# A nanobody against the helical face of ribosomal protein bL17

A phenylalanine stands out at this site, an aromatic ring amid arginines, aspartates and a leucine. It belongs to the target, large ribosomal subunit protein bL17. Nothing here rests on binding experiments: structures and outcomes alike are computed.

Target sequence: MHRHGYKGRKFGRERDQRRALLKGLATSLVEHGKIETTLPKAKELVRYIEKLITKAKKGDLANRRRVIAGLSTQAAAFKLVDEIAPQLGGRTSGHVRVERTRIRKGDGAEMATISFVDKLSEEPKEGPARPAGQAGAK

Starting nanobody (VHH): QVQLVESGGGLVQAGGSLRLSCAASGFTSRLGDAYWYRQAPGKEREWVAAIDKSGSETEYADSVKGRFTISRDNAKNTVYLQMNSLKPEDTAVYYCYVRQKRAYWGQGTQVTVSA

A model of the two together, with the target as the first chain:
Amino acid sequence: MHRHGYKGRKFGRERDQRRALLKGLATSLVEHGKIETTLPKAKELVRYIEKLITKAKKGDLANRRRVIAGLSTQAAAFKLVDEIAPQLGGRTSGHVRVERTRIRKGDGAEMATISFVDKLSEEPKEGPARPAGQAGAK
Amino acid sequence: QVQLVESGGGLVQAGGSLRLSCAASGFTSRLGDAYWYRQAPGKEREWVAAIDKSGSETEYADSVKGRFTISRDNAKNTVYLQMNSLKPEDTAVYYCYVRQKRAYWGQGTQVTVSA
């Protein structure tokens, strides 16, 4: 079938490839808290990750499963739902920030950093915070 | 104030069983979805099991599936983890985690499984 207006229409394969790219970028963002990518990809990633963050903030089992489906690893999904989302406060949107950084020399691509707006405390800690009473107990 | 208190940890031989409890106090409403995590020395925190607020939906990490059972008693605001066929690699501090308006973590209970 020959499609008029080919620009602006998308095939199922193109949508699947774009979702796979966004899934990978979202996973990297959750794992590292900050990533650098091209500006267009960063803008697309904002829309993708904000939907996952909304589900993660609800935190129930059904939404947890949806976050798992939206990321490449269970570890990233649990980090988003259990560690990151509880720290995102009362925001309803705007949980991540895009900042233009540089022009990439090889191809001239405009680069950007995407990161969480709120300060997150998970970087220096491995797993849940240890209760003070348990720290001293024998 | 709001508290989660784990109990039931201890020393057990491989192949043995333990039942962990997580008693919640100070909450003004029924507990939301509840989770067990564990952390062995020098390792990252690992999710173990989940149960929804009604008790009808459960999920398990592959490493414990078939050996561990999560349950809850909503009348007592208590979550349980029945651990059967314990292995030395199950040795860890086990944490109760409840997601209400925000995340609540218990203090942890030590489980040690000897060969």

Numbering runs sequentially along each chain, without an antibody scheme. That phenylalanine is the target's Phe78, and it initially meets the binder's framework Trp47. Mutations always refer to the binder. Each trial is compared with the reference, the best design so far, beginning with the starting sequence.

## CDR loops facing Gly59 to Arg65 and Val81 to Pro86

Trial 1 introduces E57R+Y97I+R99E, and the interface is predicted to be less stable. In the reference, the binder's Glu57 (CDR2) forms a salt bridge with target Arg65, while Tyr97 (CDR3) rests on target Asp82. Arg99, also in CDR3, hydrogen-bonds to the target backbone at Ala56, Lys57 and Val81 and lies against Gly59 and Pro86. The variant has no reliable placement. Either charge reversal could disrupt polar contacts, but their effects cannot be separated from that of Y97I.

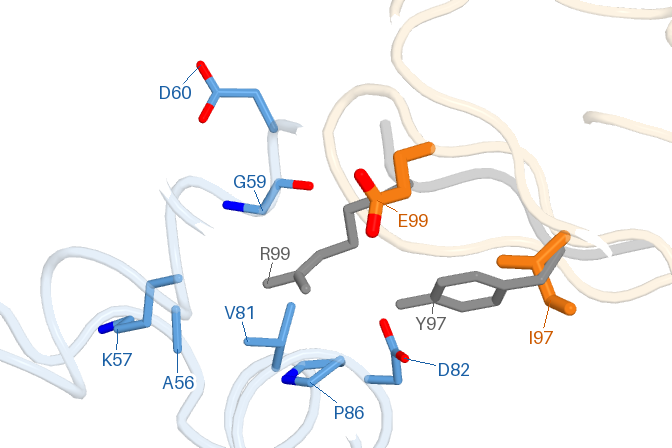
R99E and Y97I are overlaid on the reference pose near target Ala56, Lys57, Val81 and Asp82, with old side chains gray, new ones orange and target residues blue. Throughout, dashed lines are the polar contacts of just the one model drawn; the text goes by what most predictions agree on, which may be fewer bonds.

Trial 2 sets A34V+R99Q+K101G against the reference, and its computed binding is inferior. The binder's Ala34 (CDR1) and Lys101 (CDR3) have no persistent target contact, and the variant's pose is unresolved. Glutamine can donate hydrogen bonds but is shorter than arginine and uncharged, making R99Q a plausible cause. The other mutations might also alter loop shape.

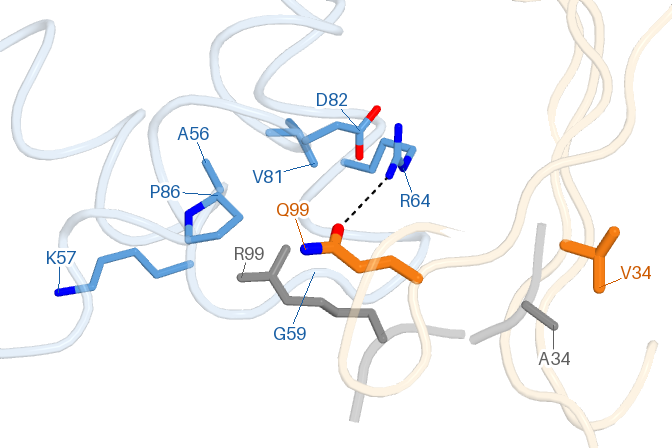
R99Q and A34V are shown with target Ala56, Lys57, Gly59 and Val81.

In trial 3, R30S+D33A+A34V gives a predicted loss of affinity. Of these CDR1 residues, only Asp33 steadily engages the target, lying against Asp60 and hydrogen-bonding to the backbone of Leu61. Alanine lacks a side-chain acceptor for such a bond. That could explain why no dependable pose emerges, although D33A is not tested alone.

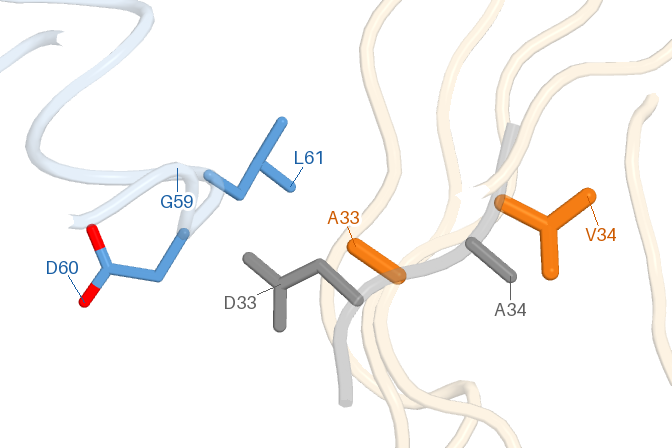
D33A and A34V appear beside target Gly59, Asp60 and Leu61.

Trial 4 makes the single mutation A103F, after which the modelled interface is less stable. Ala103 in CDR3 sits against target Pro86, and the variant cannot be positioned with confidence. Aromatic rings often pair well with proline, but here the space may only admit a small side chain.

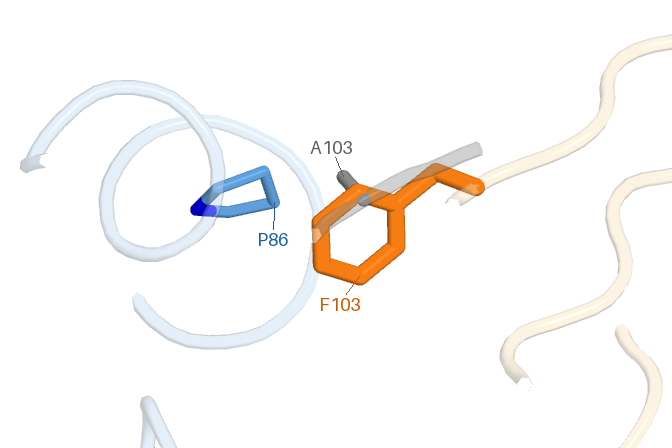
A103F is shown next to target Pro86.

Trial 5 tests D33H+E59D+Y97F, whose predicted binding falls below the reference. Histidine replaces the binder's carboxylate near target Leu61. Aspartate shortens the CDR2 side chain that forms a salt bridge with target Arg65, and phenylalanine removes a hydroxyl near target Asp82. With no settled pose for the variant, the loss cannot be assigned to one mutation.

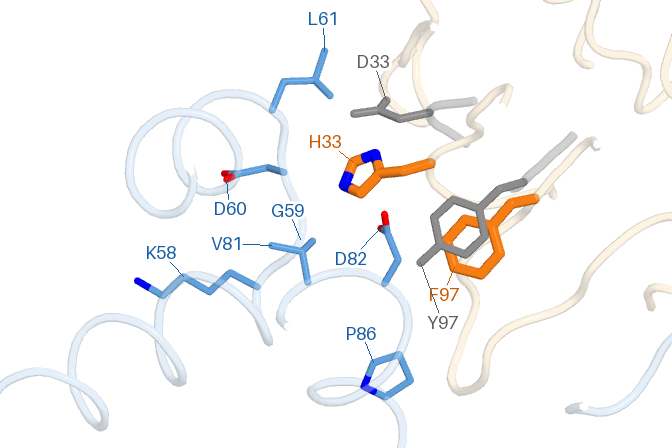
D33H and Y97F are drawn with target Asp60, Leu61 and Asp82.

Trial 6, E59Q+Y97N+R99Q, lowers predicted affinity. The amides remove the binder's Glu59 charge opposite target Arg65, the ring over target Asp82 and the arginine that reaches the target backbone. No trustworthy complex results. R99Q is shared with trial 2, which casts suspicion on it without isolating it.

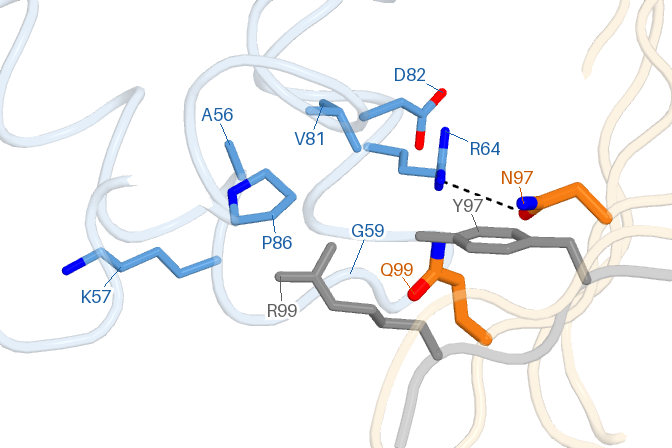
R99Q and Y97N are shown among target Ala56, Lys57, Val81 and Asp82.

## CDR1 and CDR2 around Leu61

With D33Y+T58S+Y97F in trial 7, the interface is expected to be less stable. The binder's Thr58 (CDR2) only grazes target Leu61 and Arg65, and Y97F retains the ring that meets target Asp82. D33Y is the most drastic change, putting a bulky aromatic where a short acid meets the target backbone. It may be responsible, but the variant's placement is too uncertain to tell.

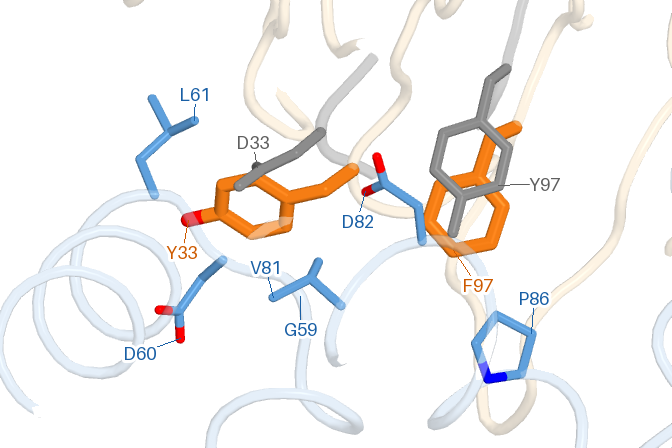
D33Y and Y97F appear with target Gly59, Asp60, Leu61 and Asp82.

Trial 8 compares D52Y with the reference and finds its modelled binding inferior. Asp52 in CDR2 lies against target Leu61, so tyrosine might seem a better partner for that greasy side chain. The variant nevertheless finds no clear pose. Crowding or a disturbed CDR2 turn is possible, though the contacts do not settle the cause.

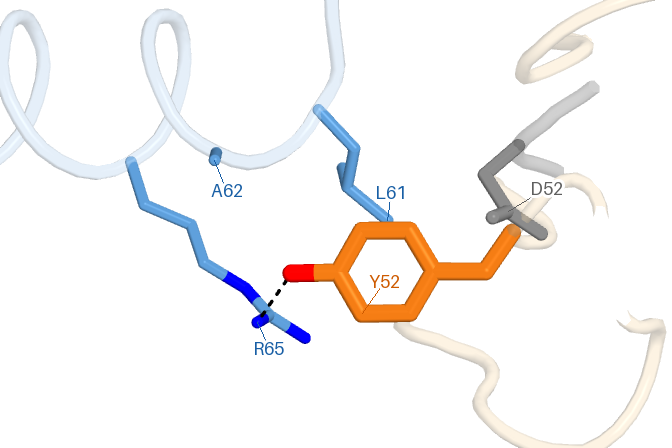
D52Y is shown beside target Leu61, Ala62 and Arg65.

## Between the Gly59 loop and the Phe78 helix

In trial 9, R99V alone brings a predicted affinity loss. Valine is short and nonpolar, so it cannot reproduce the side-chain hydrogen bonds of arginine to the backbone of target Ala56, Lys57 and Val81. The complex becomes ill-defined. This isolates position 99 and suggests that its polar reach helps fix the binder in place.

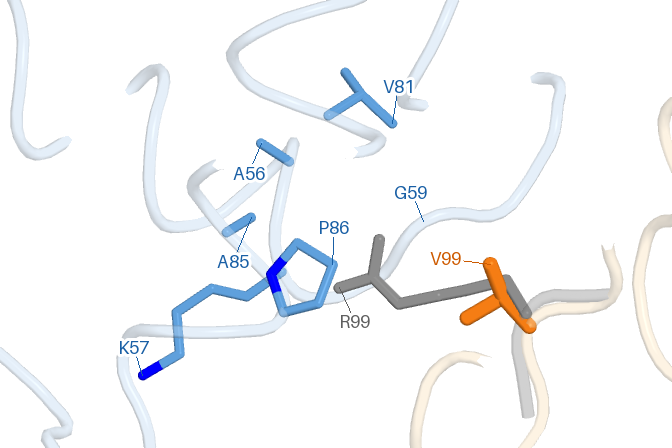
R99V is overlaid on the reference pose with target Ala56, Lys57, Gly59, Val81 and Pro86.

Trial 10 combines Y35L+A50V+Y97F, and the interface is predicted to be more stable. In CDR1, Tyr35 hydrogen-bonds to the backbone of target Gly59 and leans on Arg64. Leu35 gives up that bond, keeps Arg64 and reaches target Phe78. In CDR2, Val50 presses against target Leu61, which Ala50 only brushes, while Phe97 preserves the contact with target Asp82. The pose shifts, and the binder's Trp47 gains target Gln74.

Better nonpolar packing plausibly outweighs the lost hydrogen bond, though no single mutation can take the credit. Y97F, also present in trials 5 and 7, is evidently tolerated in this combination. All three mutations carry forward into the new reference.

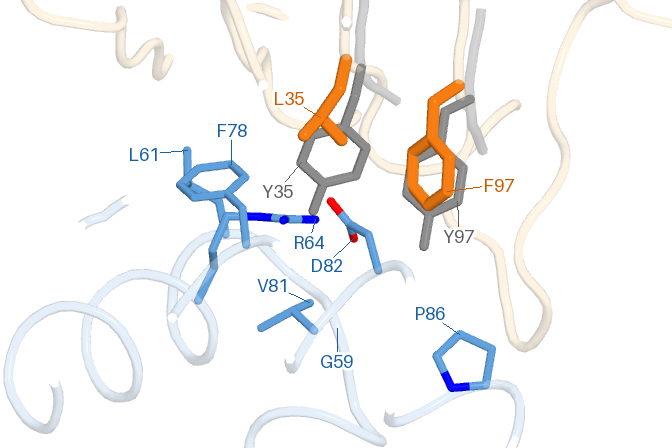
Y35L and Y97F are shown with target Gly59, Arg64, Phe78 and Asp82.

Trial 11 applies R99G to this reference, and computed binding is far inferior. In the shifted pose, the binder's Arg99 still bonds to the backbone of target Ala56 and Val81 and touches Gly59. Glycine removes the side chain and may loosen CDR3. The variant has no credible placement, so the added nonpolar packing apparently cannot compensate.

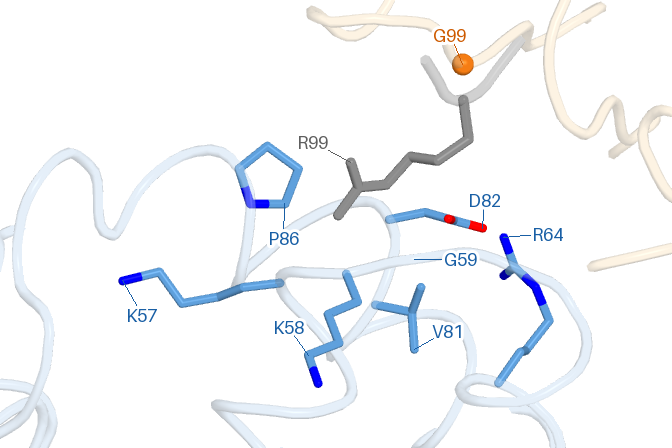
R99G is overlaid on the reference pose near target Lys57, Gly59 and Val81.

Trial 12, D33K, produces a large predicted loss of affinity. The binder's Asp33 neighbours target Asp60, so a positive charge might look attractive, yet the variant adopts no convincing pose. Lysine cannot accept a hydrogen bond from the backbone NH of target Leu61. A need for a compact acceptor would also fit the earlier variants carrying alanine, histidine or tyrosine here.

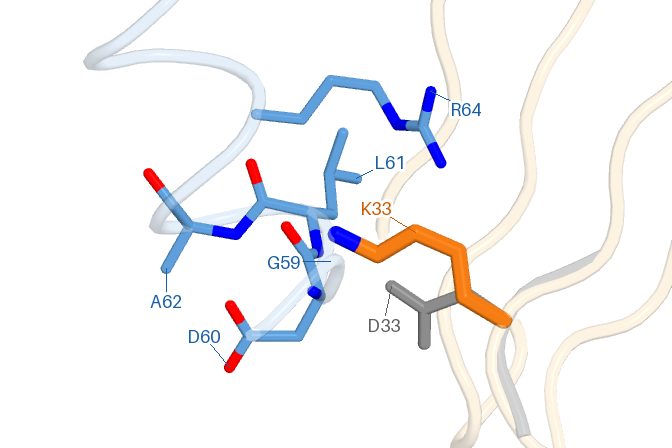
D33K is overlaid on the reference pose beside target Asp60, Leu61 and Arg64.

After R99M in trial 13, the modelled interface is much less stable. Methionine offers a long, flexible side chain but no donors for the backbone carbonyls of target Ala56 and Val81. The binder's position again becomes uncertain, suggesting that length alone is insufficient.

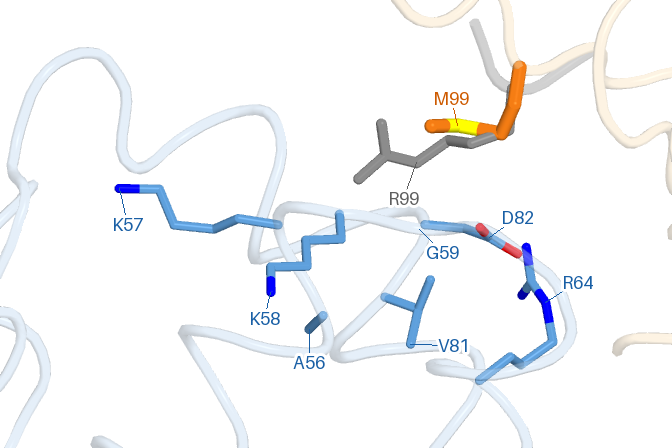
R99M is overlaid on the reference pose with target Ala56, Gly59 and Val81.

Trial 14 sets R99W against the reference, with far weaker predicted binding. Tryptophan has bulk and an indole NH, but its rigid ring probably cannot bridge target Ala56 and Val81 as arginine does. No reliable pose is found. Every replacement tried here lacks the charged, multi-donor guanidinium group, the likely common factor.

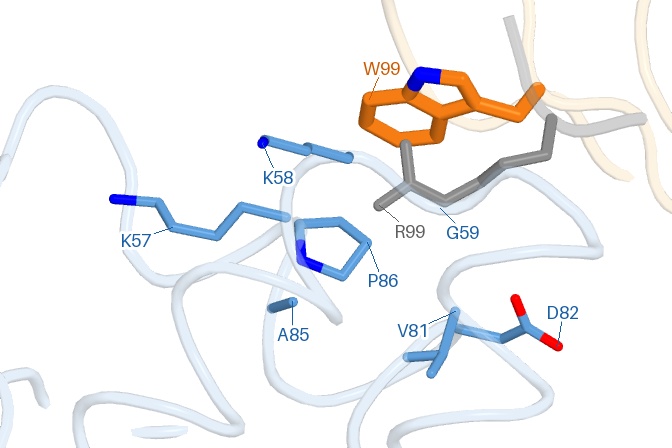
R99W is overlaid on the reference pose near target Lys57, Gly59, Val81 and Pro86.

## The CDR2 edge beside Leu61 and Arg65

In trial 15, E59V yields a large predicted gain in affinity. The binder's Glu59 lies along target Arg65 and forms a salt bridge with it, whereas Val59 contacts target Leu61. The pose shifts, and the binder's Val50 leaves Leu61 and now meets target Phe78.

Covering the leucine seems worth more than this salt bridge, perhaps because the binder's Glu57 still pairs with Arg65. The aspartate and glutamine tried earlier at position 59, both alongside other mutations, offer no comparable nonpolar surface. E59V is kept.

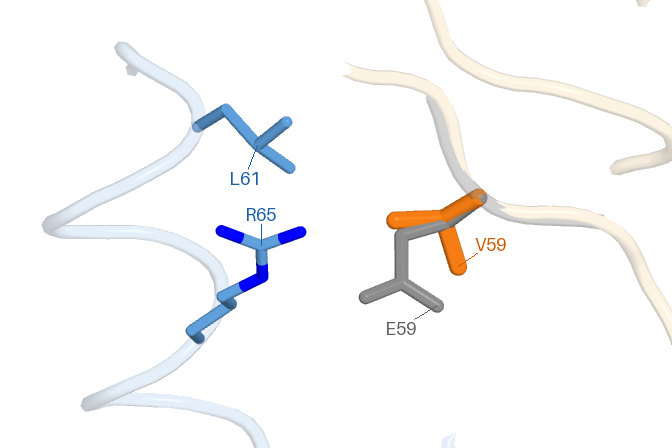
E59V is shown with target Leu61 and Arg65, with the previous binder overlaid on the new pose.

## The assembled interface

The best design overall carries Y35L+A50V+E59V+Y97F. Its predicted binding is far better than that of the starting nanobody, and its interface is modelled with confidence.

Final sequence: QVQLVESGGGLVQAGGSLRLSCAASGFTSRLGDALWYRQAPGKEREWVAVIDKSGSETVYADSVKGRFTISRDNAKNTVYLQMNSLKPEDTAVYYCFVRQKRAYWGQGTQVTVSA

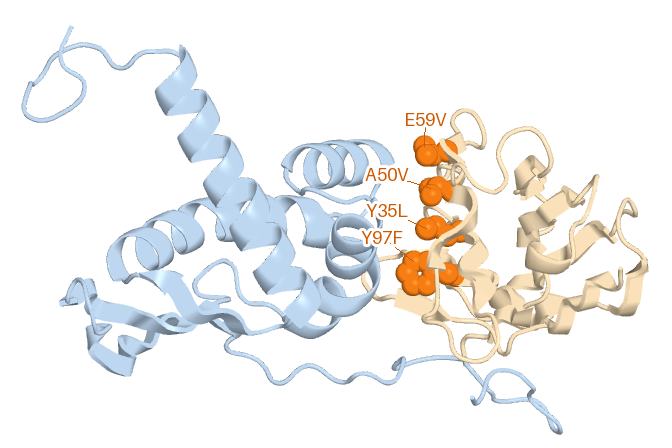
The final complex shows the target in pale blue and the binder in pale orange, with side chains that differ from the start as orange spheres.

## What this target wants from a binder

The predictions favor polar anchors on the target backbone, combined with compact nonpolar packing. Binder position 99 needs arginine, among the residues tried, to reach target Ala56, Lys57 and Val81. Position 33 favors aspartate at the backbone of target Leu61.

Target Phe78 is covered by the binder's Leu35, Val50 and Trp47, while target Leu61 meets Val59 and Asp52. Modest aliphatic side chains suit positions 35, 50 and 59, although only Val59 is tested alone. Binder Phe97 and Tyr37 sit over target Asp82, and Glu57 supplies a counter-charge to target Arg65. The binder's Arg102, Tyr104 and Trp105 also engage the target loop from Pro124 to Pro128, though no trial probes them.

The models argue against replacing the binder's Arg99 or Asp33, and against bulky aromatics at positions 52 and 103. They also discourage choosing by charge alone: a lysine beside target Asp60 lowers predicted affinity, while trading a salt bridge for contact with target Leu61 raises it.